# Reviewing a minibinder for ferrous iron transport protein A

The binder covers an exposed strand edge of ferrous iron transport protein A from Bacillota, together with a largely hydrophobic helical patch and a loop carrying phenylalanine and proline. All structures and binding outcomes here are computed, and none has been tested experimentally.

Target: MVEGRMRTGTPPGTRSLARMKPGEKGEVISLEAPDHAGYRRLFALGLVPGATVTLLQRFPTYVFTAGRTTIAVDAGMAEGIWVAVRPSRNRSPQSRA

Starting binder, 73 residues: GPIFAIPSEEEFEELLKLVKKNRKKIKRKAKKKSKKEQKYARKFFKKLDKGELKYSPNAQAGLLTVLSLLFQD

Structure prediction before any mutation:
């Protein structure tokens, strides 16, 4: 019951991975329905909260990186991956730490 | 849906061999897809024939995309 008060809500710039543009980076916030077999496999591949992802492609398949691994999923799976998308650049790409 | 992954360059090379081995089947399955998807697959195999598929993000994306066609109908 302390949702917004504990700032456990969605960080600014959070979007589904399915709504990211190619080249955008971000940090995984959550996976919707993580007890599904597919989402458990994503966890095993390193797609966990806090992981950095970069979207490479949306068509014909969603392809992104998570750590050292490149992963391809369909649109339904991509829609359930919530990412805090970083500001694109200009601000200092090296300060993202 | 199915999930495909390349955790390392070694696995990229192994999956590339698999795609080469199944080239004809992948092309047949691609013919059942939209024209945009068919063009994507043609571009991938053109790069493969030219030896231009190095371990890079774009080559990995192409590889996983055409590999997924083996498991669709």
């Amino acid at each position: 019951m302390v949702e917004g008060r504990m700032r456990t809500g969605t960080p600014p710039g959070t979007r589904s991975l399915a709504r990211m543009k190619p080249g955008e980076k971000g940090e995984v916030i959550s996976l919707e329905a993580p007890d599904h077999a597919g989402y458990r496999r994503l966890f095993a591949l390193g797609l966990v909260p806090g992981a950095t992802v970069t979207l490479l492609q949306r068509f014909p398949t969603y392809v992104f990186t998570a750590g050292r691994t490149t992963i391809a999923v369909d649109a339904g799976m991509a829609e359930g991956i919530w990412v805090a998308v970083r500001p694109s650049r200009n601000r200092s790409p090296q300060s993202r730490a | 849906g199915p999930i495909f992954a390349i955790p390392s360059e070694e696995e990229f090379e192994e999956l590339l061999k698999l795609v080469k081995k199944n080239r004809k089947k992948i092309k047949r399955k691609a013919k059942k897809k939209s024209k945009k998807e068919q063009k994507y697959a043609r571009k991938f195999f053109k790069k493969l024939d030219k030896g231009e598929l190095k371990y890079s993000p774009n080559a990995q994306a192409g590889l996983l995309t055409v590999l997924s066609l083996l498991f669709q109908d």

Binder F4 and I6 pair through backbone hydrogen bonds with target A72 and T70, while binder I3 nestles among target G38, R41, L42, V73 and M77. The binder's second helix meets target Q57, F59 and P60, and its third lies across the sheet.

Changes and bare position numbers refer to the binder. Each candidate is built on and compared with the working design, the best so far.

## Candidate 1

With I to W at position 6, Y to H at 55 and P to I at 57, predicted binding drops sharply. No reliable complex emerges. Tryptophan may crowd the strand pairing at target T70, but the changes cannot be separated.

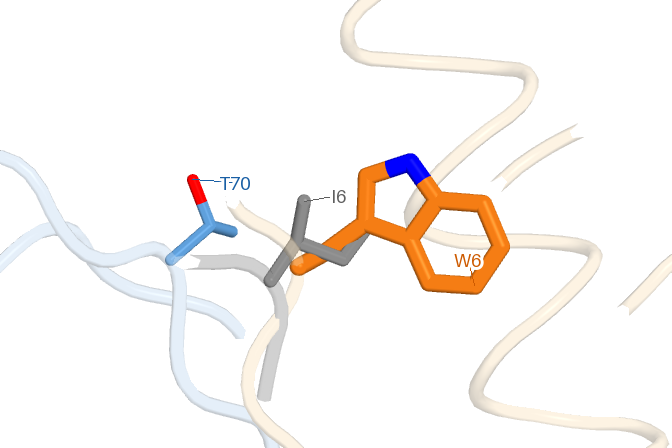
I to W at position 6 beside target T70, with old side chains gray, new ones orange and target residues blue. Here and below, any dashes link polar atoms that lie close in one sampled model; the discussion ignores those that don't recur across predictions.

## Candidate 2

F to Y at position 4, Y to T at 40 and L to V at 64 put predicted binding far below the working design's. The binder finds no convincing placement. Shorter side chains plausibly sacrifice Y40's hydrogen bond to target Q57 and L64's reach across target T70, I71 and A72.

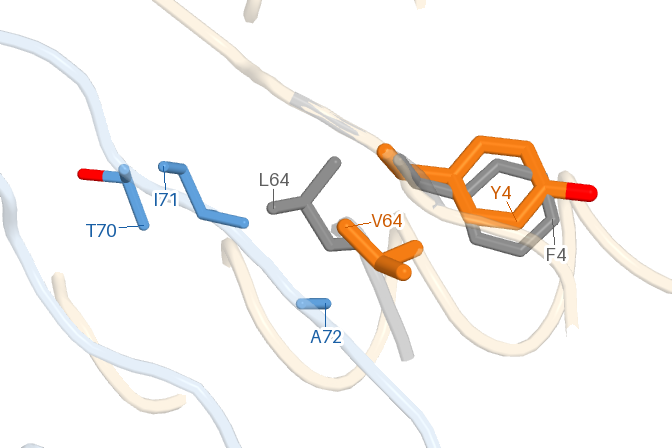
L to V at position 64 and F to Y at 4, near target T70, I71 and A72.

## Candidate 3

F to S at position 4, A to F at 5 and E to D at 37 leave a much weaker predicted binder. Two changes alter the pairing strand beside target A72 and L45, but without a dependable structure the cause stays open.

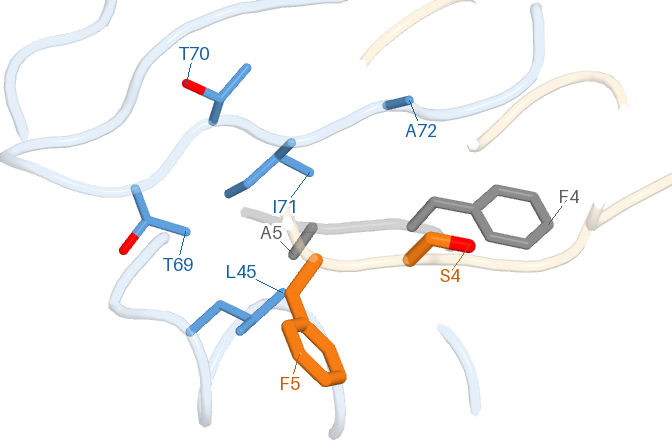
A to F at position 5 and F to S at 4, near target L45 and A72.

## Candidate 4

Once P to G at position 2, A to S at 5 and S to E at 8 are in, expected affinity is far lower. The docking is uncertain. Glycine may loosen the strand's approach, and serine may suit target L45 less than nonpolar alanine does.

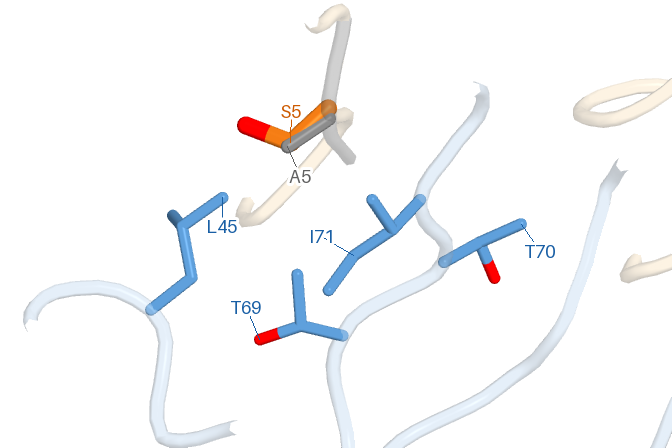
A to S at position 5, near target L45 and I71.

## Candidate 5

The candidate with A to Y at position 5, E to N at 37 and P to H at 57 has weaker modelled binding than the working design. Y5 adds target T69 and I71, H57 adds target T65, and N37 loses target F59. Touching more surface evidently guarantees no gain.

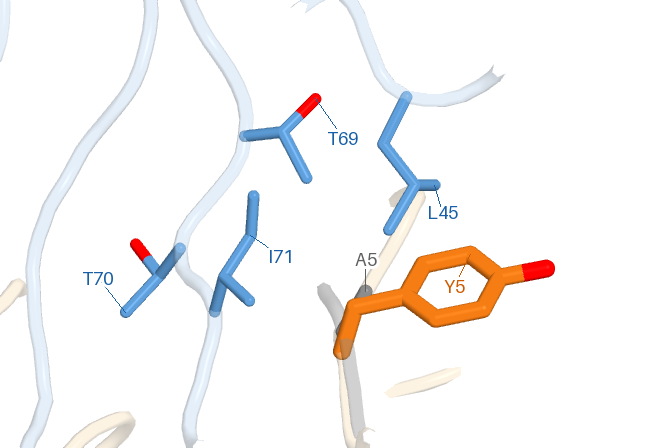
A to Y at position 5, near target L45, T69 and I71.

## Candidate 6

Given K to R at position 36, E to T at 37 and S to M at 68, this candidate is expected to bind far better, and it becomes the working design. R36 stays against target F59, while T37 retains only target P60. Where serine grazed target T61, methionine reaches target A72 and V73. Added burial, or less charge beside the nonpolar loop, could contribute.

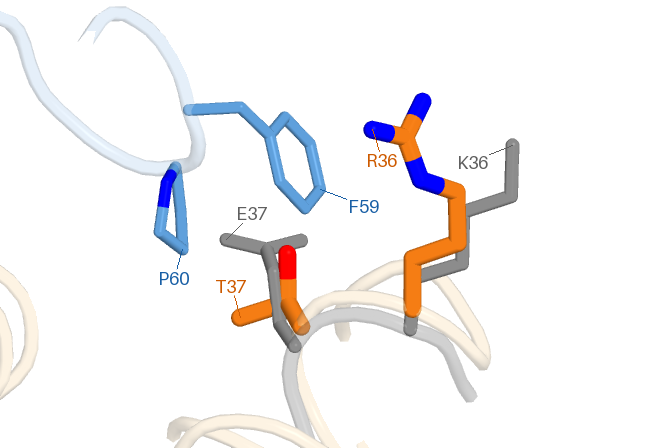
E to T at position 37 and K to R at 36, beside target F59 and P60.

## Candidate 7

With I to S at position 3, A to L at 5 and R to P at 36, predicted binding falls steeply. No trustworthy arrangement is found. Serine probably underfills the hydrophobic patch around target L42, and proline could distort the helix facing target F59.

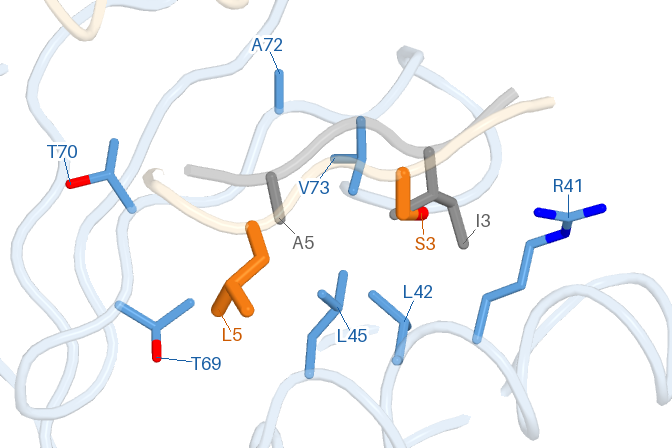
I to S at position 3 and A to L at 5, near target L42, L45 and V73.

## Candidate 8

F to M at position 4, Y to F at 40 and A to T at 61 send predicted binding well below the working design's. Strand pairing survives, but F40 lacks the hydroxyl that bonds to target Q57, a plausible cost. Binder T61 now touches that glutamine, while positions 3 and 60 lose packing with target M77 and T70, respectively.

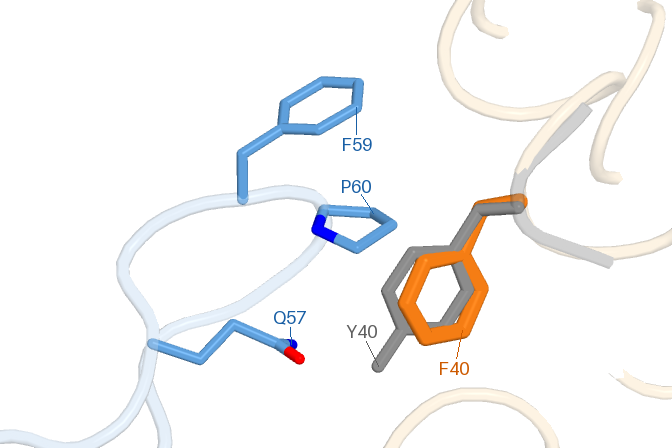
Y to F at position 40, beside target Q57, F59 and P60.

## Candidate 9

G to S at position 1, M to A at 68 and L to I at 69 make a far weaker predicted binder. S1 gains a hydrogen bond to target D74, I3 gains one to target R41 through the backbone, and position 69 stays clear of the target. Alanine gives up methionine's packing on target A72 and V73, though that alone need not explain the drop.

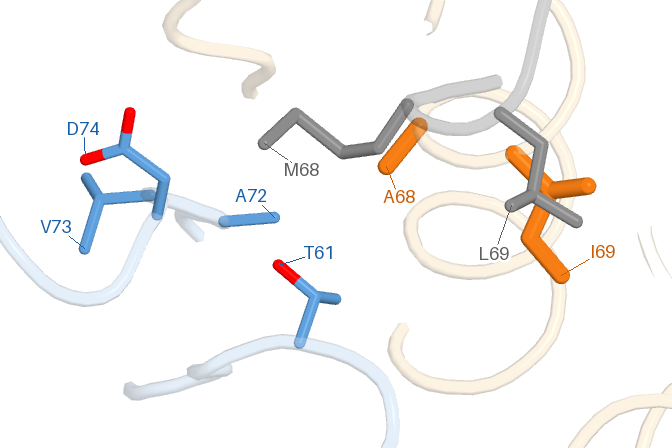
M to A at position 68 and L to I at 69, near target T61, A72 and V73.

## Candidate 10

After I to M at position 6, R to L at 36 and Y to F at 40, expected affinity is much lower. M6 keeps the backbone bond and adds packing at target T70, while Q60 loses its packing there. L36 still meets target F59. F40 again lacks the bond to target Q57, strengthening the case for tyrosine.

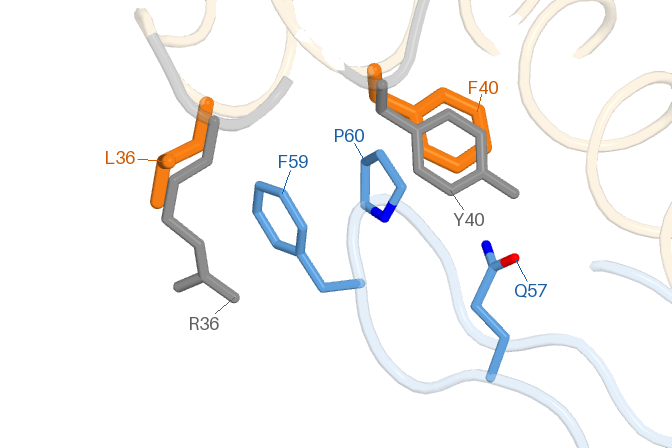
Y to F at position 40 and R to L at 36, beside target Q57, F59 and P60.

## Candidate 11

For P to K at position 7, P to L at 57 and Q to K at 60, modelled binding is stronger, and all three carry forward. K7 and L57 settle against target T69 and L56, which the prolines only brushed. K60 keeps contact with target T70 but loses the hydrogen bond. Closer packing may account for the gain.

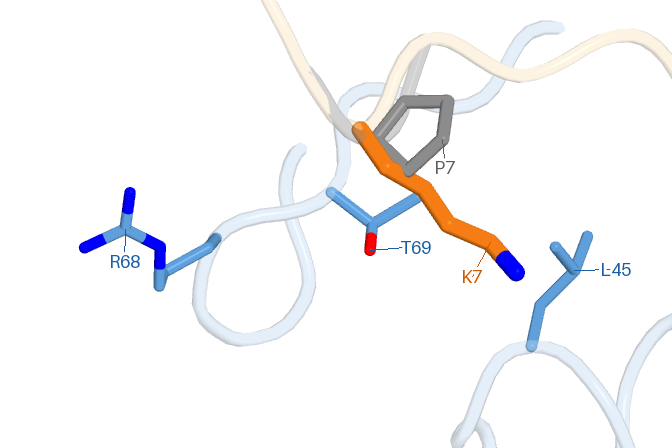
P to K at position 7, near target R68 and T69.

## Candidate 12

Given F to L at position 4, A to F at 5 and M to Y at 68, binding is expected to roughly match the working design's, which is retained. L4 preserves strand pairing, F5 adds target T69, and Y68 hydrogen-bonds to target D74. Binder I3 loses target M77, perhaps offsetting these additions. Position 5 can evidently accommodate a ring here.

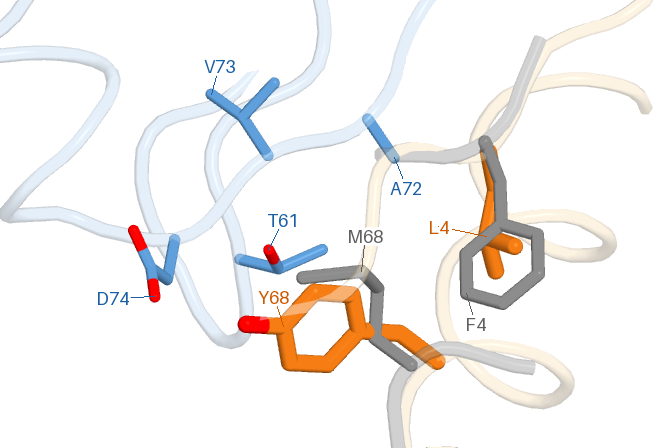
M to Y at position 68 and F to L at 4, near target A72, V73 and D74.

## Candidate 13

With G to S at position 1, I to V at 3 and L to I at 69, predicted binding holds about level, so the working design stands. Valine keeps isoleucine's partners except target M77, which S1 picks up while bonding to target D74. I69 makes no lasting contact. A smaller branched hydrophobe seems adequate at position 3.

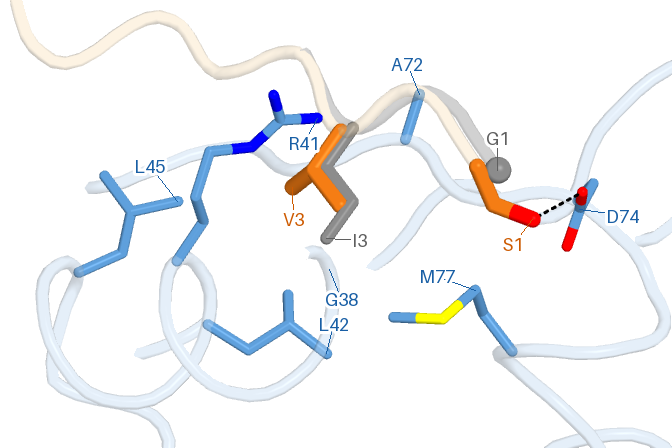
I to V at position 3 and G to S at 1, near target L42, D74 and M77.

## Candidate 14

R to K at position 36, T to V at 37 and K to N at 60 leave predicted binding essentially flat, and none is adopted. K36 maintains contact with target F59, V37 adds it, and N60 hydrogen-bonds to target T70. These positions appear to accept some variety.

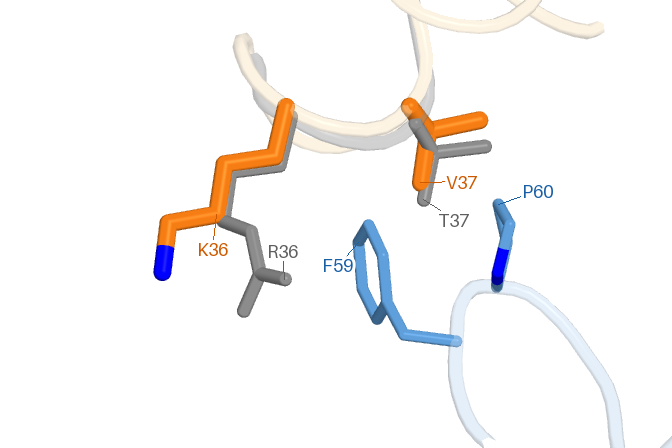
T to V at position 37 and R to K at 36, beside target F59 and P60.

## Candidate 15

K to W at position 7, Y to T at 40 and L to K at 57 yield a weaker predicted binder. W7 adds target L45, and K57 still meets target L56. Threonine loses target Q57 and scarcely reaches target P60, making position 40 the likeliest cause.

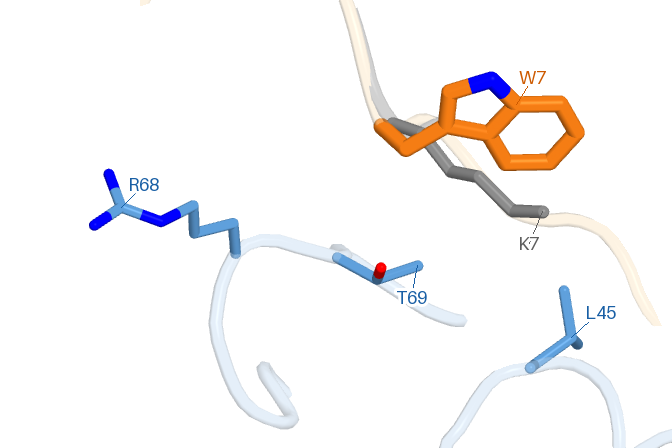
K to W at position 7, near target L45 and T69.

## Candidate 16

Once G to N at position 1, I to H at 3 and L to T at 64 are made, expected affinity is far lower. N1 has no stable partner, H3 merely skims target R41, and T64 keeps target T70 but loses target I71 and A72. Polar replacements seem to strip two hydrophobic anchors.

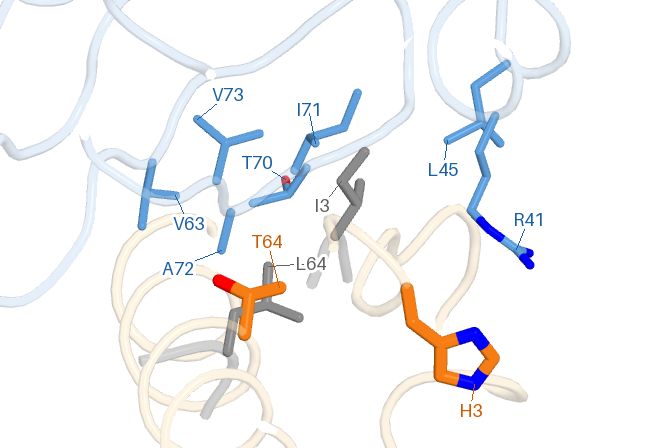
I to H at position 3 and L to T at 64, near target R41, T70 and I71.

## Candidate 17

The candidate carrying I to Y at position 3, I to S at 6 and T to M at 65 shows much weaker modelled binding. Y3 trades target G38, V73 and M77 for target L45, suggesting a poor fit. S6 keeps the backbone pairing, but M65 and Y40 both lose their positions' hydrogen bonds to target Q57.

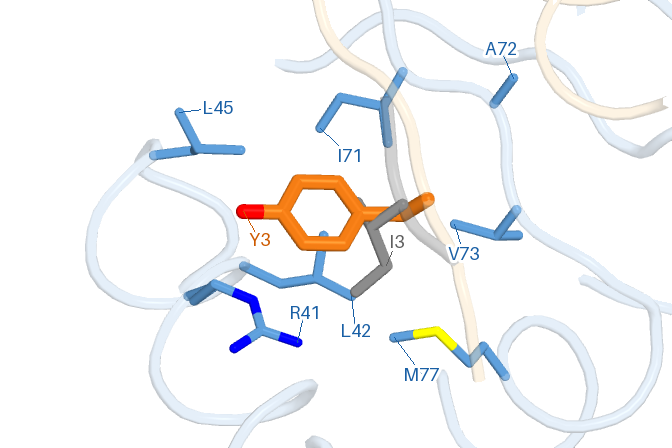
I to Y at position 3, near target L42, L45 and V73.

## Candidate 18

Given P to N at position 2, K to Q at 60 and M to S at 68, expected binding about equals the working design's, which stays. N2 remains peripheral, and Q60 regains the hydrogen bond to target T70. S68 gives up packing on target T61, V73 and D74, so bulk there appears dispensable in this context.

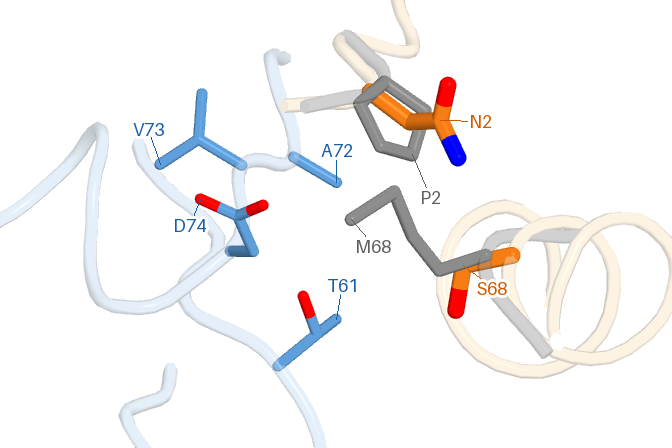
M to S at position 68 and P to N at 2, near target T61, V73 and D74.

## What this target wants

Candidate 11 is the best overall, combining its changes with those of candidate 6. It has a confidently modelled interface and far better predicted binding than the start.

Final binder: GPIFAIKSEEEFEELLKLVKKNRKKIKRKAKKKSKRTQKYARKFFKKLDKGELKYSLNAKAGLLTVLMLLFQD

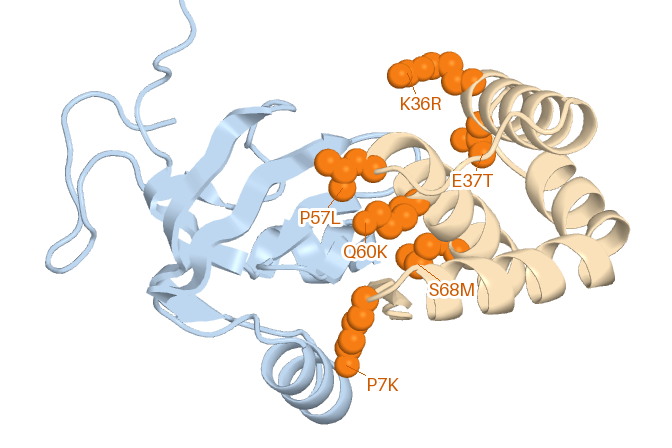
The final complex, with the target pale blue, the binder pale orange and side chains differing from the start as orange spheres.

Every candidate bundles three changes, so single-position preferences are inferences. The predictions favor a binder strand paired through positions 4 and 6 with target A72 and T70, carrying F or L at 4 and I at 6. They favor I or V at 3 in the hydrophobic patch, L at 64 over the sheet, and Y at 40 and T at 65 hydrogen-bonding to target Q57.

K7 and L57 accompany a predicted gain and are worth keeping, while positions 5, 36, 37, 60 and 68 allow some latitude. The predictions argue against polar or aromatic residues at 3, shortening 64, and removing the tyrosine at 40. Extra contacts elsewhere never make up for disturbing those anchors in these candidates.